Designing a nanobody against Buchnera MtnN

The target is 5'-methylthioadenosine/S-adenosylhomocysteine nucleosidase (MtnN) from Buchnera aphidicola subsp. Baizongia pistaciae: MKKEIKKNYRIGIIAALQQEVQILFNKLKNYKINKISNITFYIGNIHNIHVVLAKSGVGKVFSGITCALLLQKYKVKFIINIGSAGSLNKNLKPGSIIIPTNVCYHDVNLTAFGYSIGQIKNCPKTFLSNTLMLKLTEKYLFENKIKYQKKLMISGDIFIDTCEKKSLLKKRFPKAIAVDMEAAAIAHVCYQFNIPILIIKSISDSSDINAADNFKYFINLASKNSSLVTINVLQTLFKNTKNILFDNNNRC

The starting binder is a 122-residue nanobody: EVQLLESGGGEVQPGGSLRLSCAASGFTFSSYWISWYRQAPGKQREWVSTITSGGSTNYAESVKGRFTISRDNAKNTLYLQMSSLRAEDTAVYYCATHYDLTSGEYYEFDYWGQGTLVTVKP

Co-folded model of the target and the binder:
């Protein structure tokens, strides 16, 4: 039954920084806090959905470990990665919403062995977001007149803060619209464990000489926007499509 | 209808001053974070300054100490006071808003108006 299925299904929500999780944490009901190493988990409910919210720390290793713990210790069935990203597209301003269709690494290069730039051995060229979750998120955004982009996002353990670094990434990944430090690693873990992922990011900077200052200044705006979209997507998923959360056959 | 209209550009000598205005209409101006951007001939548009709905300000390193952003919510107007102008400040200046989805109503305007031209003579 819809109510019984919903009660037994946990959603993992992961972001790197406290600012990026704070609004969701403030919405969490009947929660407890658990720390494993330097990773903080907040376990509770948002809109009567069982949620494990994780503050992972910055970068691929922290986010990869956090995601694996969400899947194996907390048995979450679906991952949402939220937070901020740098823009690679002149039409994306701080506060803009992106829901990447796919992600890959920008700091992996195995081309000497016949792989595409950004491709890990024995993995696809890019990691896909769940198609049904993307469509549901797009419906919410369209109905509320919220503009967004859905394209490739790239991840690596480098904060992009110069025109040279930005230009190199745009040349190597011409379809990429944004860059972060976590999403590809989280998606990679989800791929290995056959768990659906949705990625909701908001722009905090333009990946240029002003990027660090803009990140510091805009991180709270980006965090508000990514969190609000996430909260409403959770509510929409709860009301409109019980089968998405429990039907693993719709995985790509 | 949502509009942003830039004005106040002109020609000025190096070291001179100008004040730019951006008149806003068709939305709740006081709820939005608003920025100035500029685009020099043959270059990409770049961020100059931002003011939040609460009045907090931030500036690109290239303009810190020379430019001051402000807003008048009663008049729905954004300002950029420019001083100690240099040849490198020559550009078309644009204003733009940033989403704050916690404000309630959402309007997308992907709008770069005509801008206002600032020319600093060599």
């Amino acid at each position: 039954m819809k109510k019984e299925i919903k009660k037994n299904y946990r959603i993992g929500i992961i972001a790197a920084l406290q600012q990026e999780v704070q609004i969701l944490f403030n919405k969490l009901k009947n929660y407890k806090i658990n720390k494993i190493s330097n990773i903080t988990f907040y376990i509770g409910n948002i809109h009567n959905i069982h949620v494990v919210l994780a503050k992972s720390g910055v970068g691929k290793v922290f986010s990869g470990i956090t995601c694996a713990l969400l899947l194996q210790k907390y048995k979450v069935k679906f991952i949402i990665n939220i937070g901020s990203a740098g823009s690679l597209n002149k039409n994306l301003k701080p506060g803009s919403i992106i829901i990447p269709t796919n992600v890959c690494y920008h700091d992996v290069n195995l081309t000497a062995f016949g792989y595409s730039i950004g491709q890990i051995k024995n993995c696809p060229k890019t990691f896909l977001s769940n198609t049904l979750m993307l469509k549901l998120t797009e419906k919410y955004l369209f109905e509320n007149k919220i503009k967004y982009q859905k394209k490739l996002m790239i991840s690596g353990d480098i904060f992009i803060d110069t025109c040279e670094k930005k230009s190199l990434l745009k040349k190597r990944f011409p379809k990429a619209i944004a860059v972060d430090m976590e999403a590809a690693a989280i998606a990679h873990v989800c791929y290995q464990f056959n768990i659906p992922i949705l990625i909701i990011k908001s722009i905090s900077d333009s990946s240029d000489i002003n990027a660090a200052d803009n990140f510091k200044y805009f991180i709270n705006l980006a965090s508000k926007n990514s969190s609000l979209v996430t909260i409403n997507v959770l509510q929409t998923l709860f009301k409109n499509t019980k089968n998405i959360l429990f039907d693993n056959n719709n995985r790509c | 209808e949502v509009q942003l209209l830039e004005s106040g550009g002109g020609e000025v000598q190096p070291g001179g001053s100008l004040r730019l205005s951006c008149a806003a209409s068709g939305f709740t101006f006081s709820s939005y974070w608003i920025s100035w951007y500029r685009q020099a001939p043959g270059k990409q548009r770049e961020w100059v300054s931002t003011i939040t709905s609460g009045g907090s300000t931030n500036y690109a390193e290239s303009v810190k100490g020379r430019f001051t952003i402000s807003r008048d919510n009663a008049k729905n107007t954004l300002y950029l006071q420019m001083s100690s102008l240099r040849a490198e400040d020559t550009a078309v200046y644009y204003c733009a808003t940033h989403y704050d989805l916690t404000s309630g109503e959402y309007y997308e305007f992907d709008y770069w108006g005509q801008g206002t031209l600032v020319t600093v003579k060599p």

The site combines a helical stretch of the target, including Tyr217, Phe218, Leu221 and Lys224, with loops carrying Lys93, Pro94, Ile146 and Lys147. Numbering is sequential along each chain, not an antibody scheme. Mutated residues are always the binder's, and the residues they touch are the target's. All structures and binding outcomes here are computer predictions, not measurements.

Round 1 tries His98Gly in CDR3, where the histidine rests on Pro94 and Phe218 and hydrogen bonds to the Pro94 backbone. The variant ranks far worse than the start, which remains the current lead. It cannot be placed reliably on the target, suggesting that the ring anchors CDR3 or that glycine makes the loop too flexible.

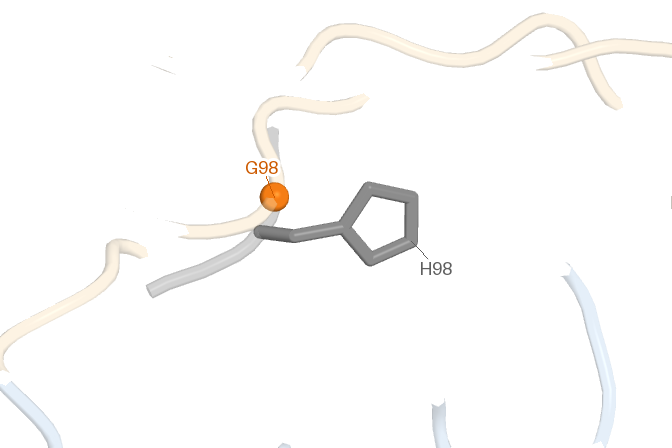
His98Gly, with the old binder overlaid on the new pose, the old residue gray and the new orange; target residues, blue in close-ups, are too distant to appear. Dashes in these pictures mark polar contacts in a single prediction; the description keeps to bonds found in a majority of the models.

Round 2 combines Thr50Val, Ser56Ile, Tyr106Asp and Glu108Asp. In CDR2, Thr50 touches Tyr217 and Phe218, and Ser56 bonds to Tyr217 through its backbone. In CDR3, Tyr106 lies against Asn144 and Ile146, and Glu108 against Lys147. The set is predicted to weaken binding. Val50 loses Tyr217, Ile56 touches it without the hydrogen bond, and both aspartates only graze the target. Any of these losses could contribute.

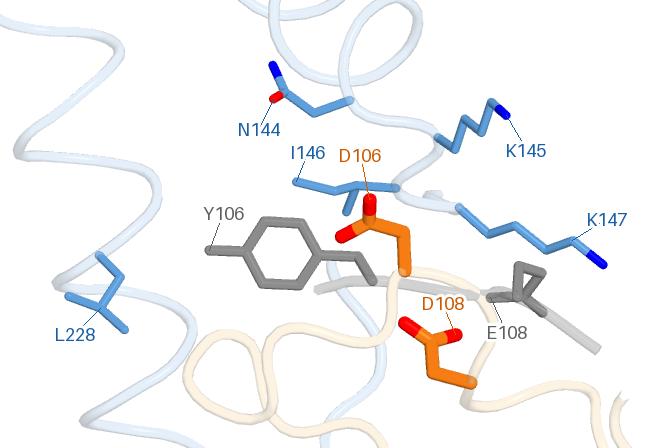
Tyr106Asp and Glu108Asp beside target Asn144, Lys145, Ile146 and Lys147.

Round 3 brings Trp33Tyr, Ile34Met, Thr102Asp and Glu108Asp. In CDR1, Trp33 covers Tyr217, Phe218 and Leu221, while Ile34 has no stable contact. In CDR3, Thr102 meets Lys224 and Glu108 meets Lys147. This design ranks better and becomes the current lead. Tyr33 keeps Phe218 and Leu221, Met34 stays off the interface, Asp102 adds Leu228, and Asp108 forms a salt bridge with Lys147. Binder Thr50 and Thr52 gain backbone hydrogen bonds to Tyr217. The smaller ring may let CDR2 settle, but no mutation can be credited alone.

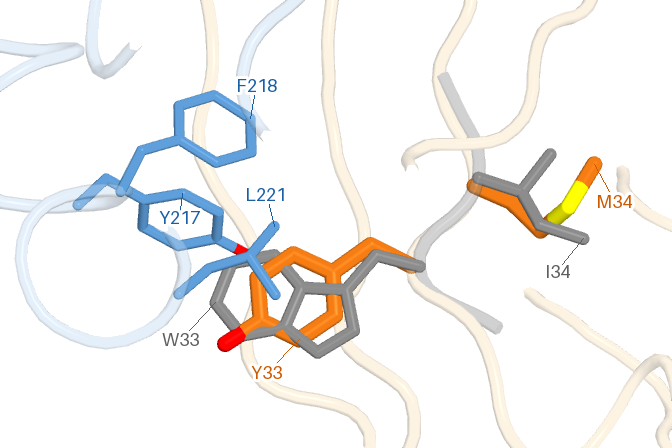
Trp33Tyr and Ile34Met with target Tyr217, Phe218 and Leu221.

Round 4 pairs Thr50Val with Ala96Thr. Thr50 contacts Tyr217 and Phe218, and Ala96 in CDR3 brushes Lys93. The calculation disfavors the pair. Thr96 gains a hydrogen bond to Lys93, but binder positions 50, 52 and 56 all lose theirs to Tyr217, which probably outweighs it.

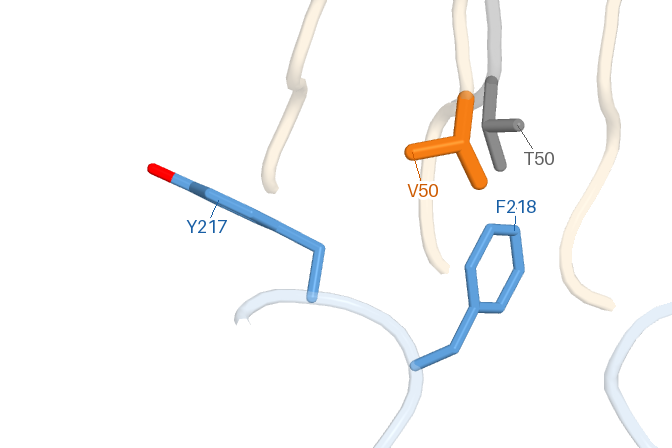
Thr50Val near target Tyr217 and Phe218.

Round 5 tests Asp102Ser and Asp108Glu, replacing one aspartate that touches Lys224 and Leu228 and another that pairs with Lys147. The ranking hardly moves, and the lead stays. Ser102 hydrogen bonds to Lys224 while the longer Glu108 loses the salt bridge, so gain and loss may cancel.

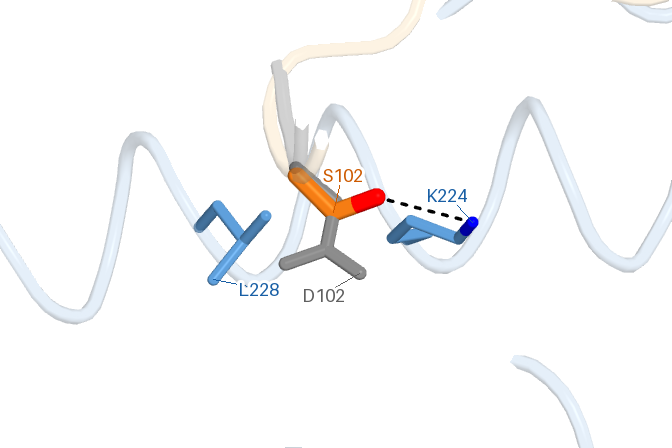
Asp102Ser near target Lys224 and Leu228.

Round 6 joins Thr50Val, at the contact with Tyr217 and Phe218, to Tyr106Val, at the contact with Asn144 and Ile146. It probably ranks lower and is not kept. Val106 shifts to Lys145, and CDR2 again loses its backbone bonds to Tyr217, a plausible cost.

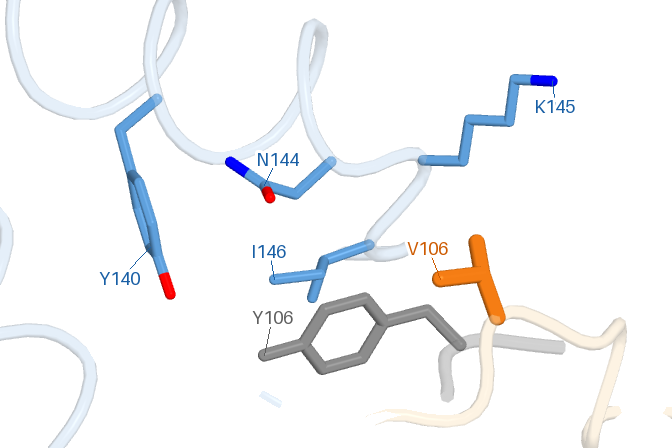
Tyr106Val with target Tyr140, Asn144, Lys145 and Ile146.

Round 7 makes Thr52Ser and Tyr106Val. Thr52 both leans on and bonds to Tyr217, while Tyr106 lies on Asn144 and Ile146. The result ranks about level, leaving the lead unchanged. Ser52 preserves the backbone bond and Val106 touches Lys145 and Ile146, so the ring at 106 appears dispensable.

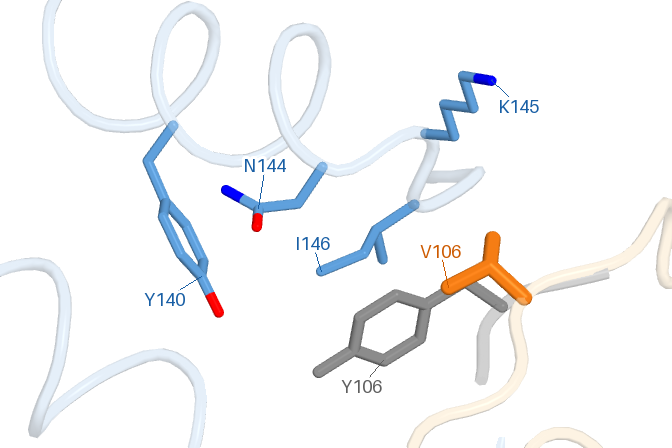
Tyr106Val, in the Ser52 variant, beside target Tyr140, Asn144, Lys145 and Ile146.

Round 8 combines Thr52Ser, Asp102Ser and Phe109Tyr. Thr52 engages Tyr217, Asp102 touches Lys224 and Leu228, and the backbone of Phe109 in CDR3 bonds to Lys93. Together they are predicted to strengthen binding, and all three enter the current lead. Ser52 and Tyr109 keep their backbone bonds, Ser102 hydrogen bonds to Lys224, and binder Tyr33 now reaches Tyr217. Gaining the Lys224 bond while retaining Asp108 may help, though the effects are not separated.

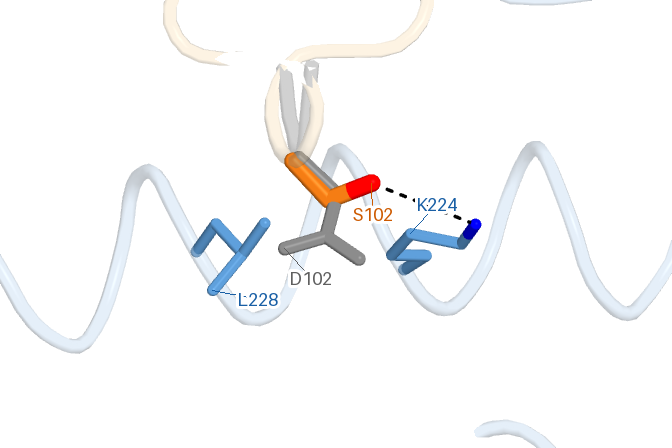
Asp102Ser with target Lys224 and Leu228.

Round 9 repeats Thr50Val and Ala96Thr on this lead, where Thr50 touches Tyr217 and Phe218 and Ala96 skims Lys93. Predicted binding is about the same, and neither is kept. Thr96 bonds to Lys93, and Val50 holds both aromatic rings without CDR2 losing its bonds. The smaller Ser52 nearby may make valine easier to accommodate.

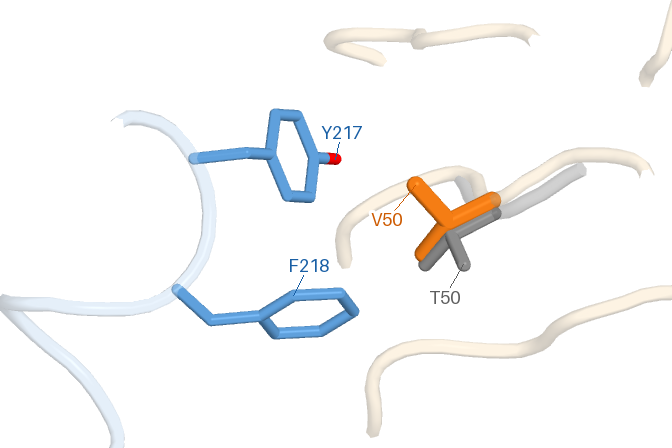
Thr50Val, in the Ser52 background, beside target Tyr217 and Phe218.

Round 10 tries Thr97Ser and Tyr106Val in CDR3. The Thr97 backbone bonds to Lys93, and Tyr106 here touches Asn144 and Lys145. The calculation has no clear preference, so the lead stands. Ser97 keeps its bond and Val106 keeps Lys145, again suggesting that position 106 tolerates valine.

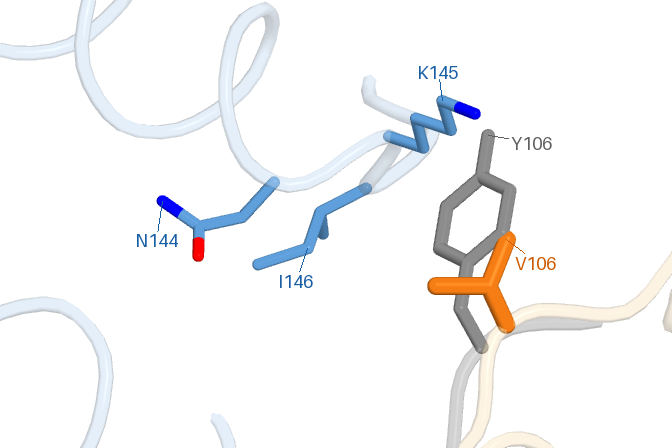
Tyr106Val near target Asn144, Lys145 and Ile146.

Round 11 makes Thr50Val, Ser52Thr and Tyr109Phe. Thr50 sits against Tyr217 and Phe218, while the backbones of Ser52 and Tyr109 bond to Tyr217 and Lys93, respectively. This variant ranks worse. Phe109 keeps its bond, but binder positions 33, 50, 52 and 56 all lose interactions with Tyr217. As in earlier rounds, Val50 with Thr52 seems to unsettle that patch.

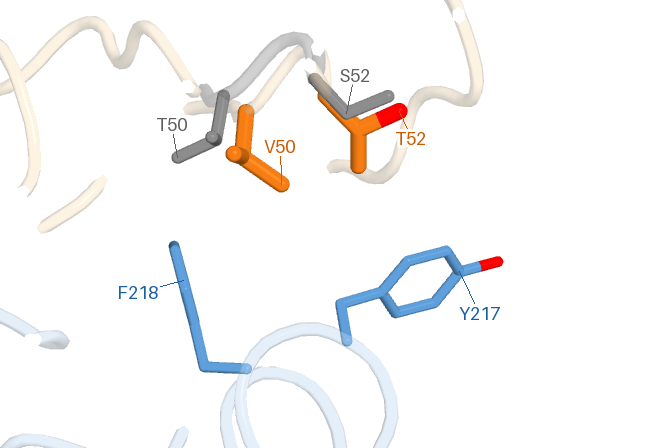
Thr50Val and Ser52Thr with target Tyr217 and Phe218.

Round 12 tests Ser52Thr, Leu101Phe and Tyr109Phe. Ser52 bonds to Tyr217 and Tyr109 to Lys93, while Leu101 in CDR3 nestles among Ile146, Asn225, Leu228 and Val229. The set ranks slightly lower. Phe101 keeps those partners and adds target Ile97, and Phe109 keeps its bond, but Thr52 only leans on Tyr217. The extra bulk apparently does not make up for lost hydrogen bonding.

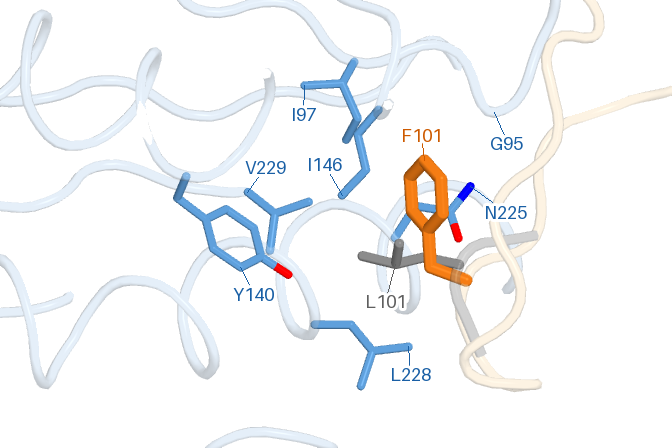
Leu101Phe among target Ile97, Ile146, Asn225, Leu228 and Val229.

Round 13 isolates Thr97Ser, at a residue whose backbone bonds to Lys93. It is slightly favored and joins the current lead. Serine makes the same bond, so the contacts do not explain the gain.

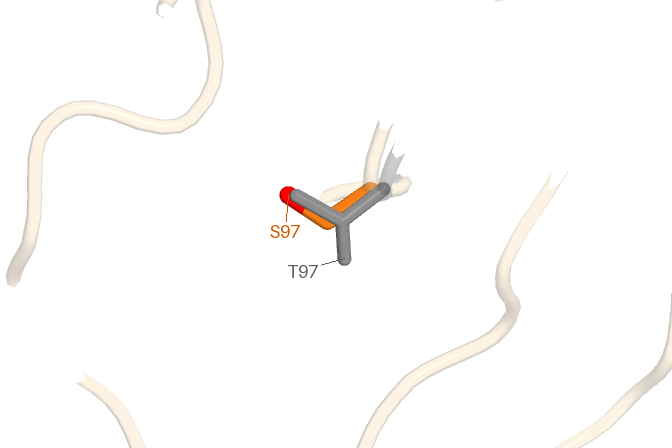
Thr97Ser, with no target residue near enough to draw.

Round 14 combines His98Tyr, Leu101His and Tyr109Glu. His98 contacts Lys93, Pro94 and Phe218, Leu101 occupies the pocket by Leu228, and Tyr109 bonds to Lys93 and the Lys147 backbone. The design ranks far lower and is dropped. No reliable complex emerges. A larger ring at 98, a polar group in a greasy pocket and the loss of the ring at 109 are all possible causes.

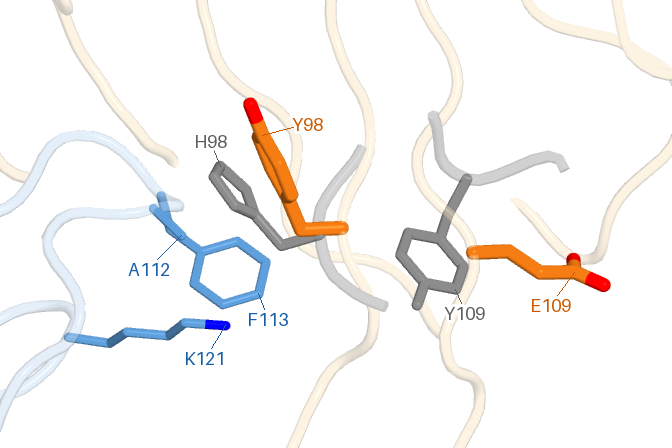
His98Tyr and Tyr109Glu, with the old binder overlaid on the new pose, near target Ala112, Phe113 and Lys121.

The best design comes from round 13 and ranks far better than the start. It carries Trp33Tyr, Ile34Met, Thr52Ser, Thr97Ser, Thr102Ser, Glu108Asp and Phe109Tyr: EVQLLESGGGEVQPGGSLRLSCAASGFTFSSYYMSWYRQAPGKQREWVSTISSGGSTNYAESVKGRFTISRDNAKNTLYLQMSSLRAEDTAVYYCASHYDLSSGEYYDYDYWGQGTLVTVKP

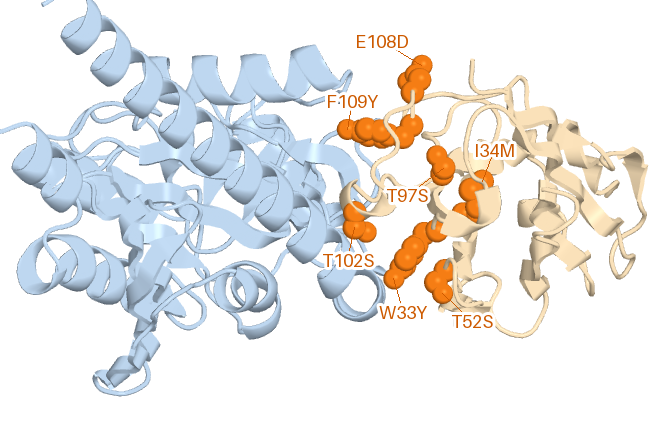
The final complex, with the target pale blue, the binder pale orange and the changed side chains as orange spheres.

The predictions favor a binder that surrounds target Tyr217 and Phe218 with an aromatic Tyr33 and small polar residues at 50, 52 and 56, preserving CDR2's backbone hydrogen bonds. In CDR3 they favor histidine at 98 against Pro94 and a hydrophobic leucine at 101 beside Leu228 and Val229. The target's lysines get polar partners: Ser102 for Lys224, Asp108 and Tyr109 for Lys147, and the Ser97 backbone for Lys93. Most of these choices are tested only in combination. Valine looks tolerable at binder position 106, while the main things to avoid are replacing His98 and pairing Val50 with Thr52.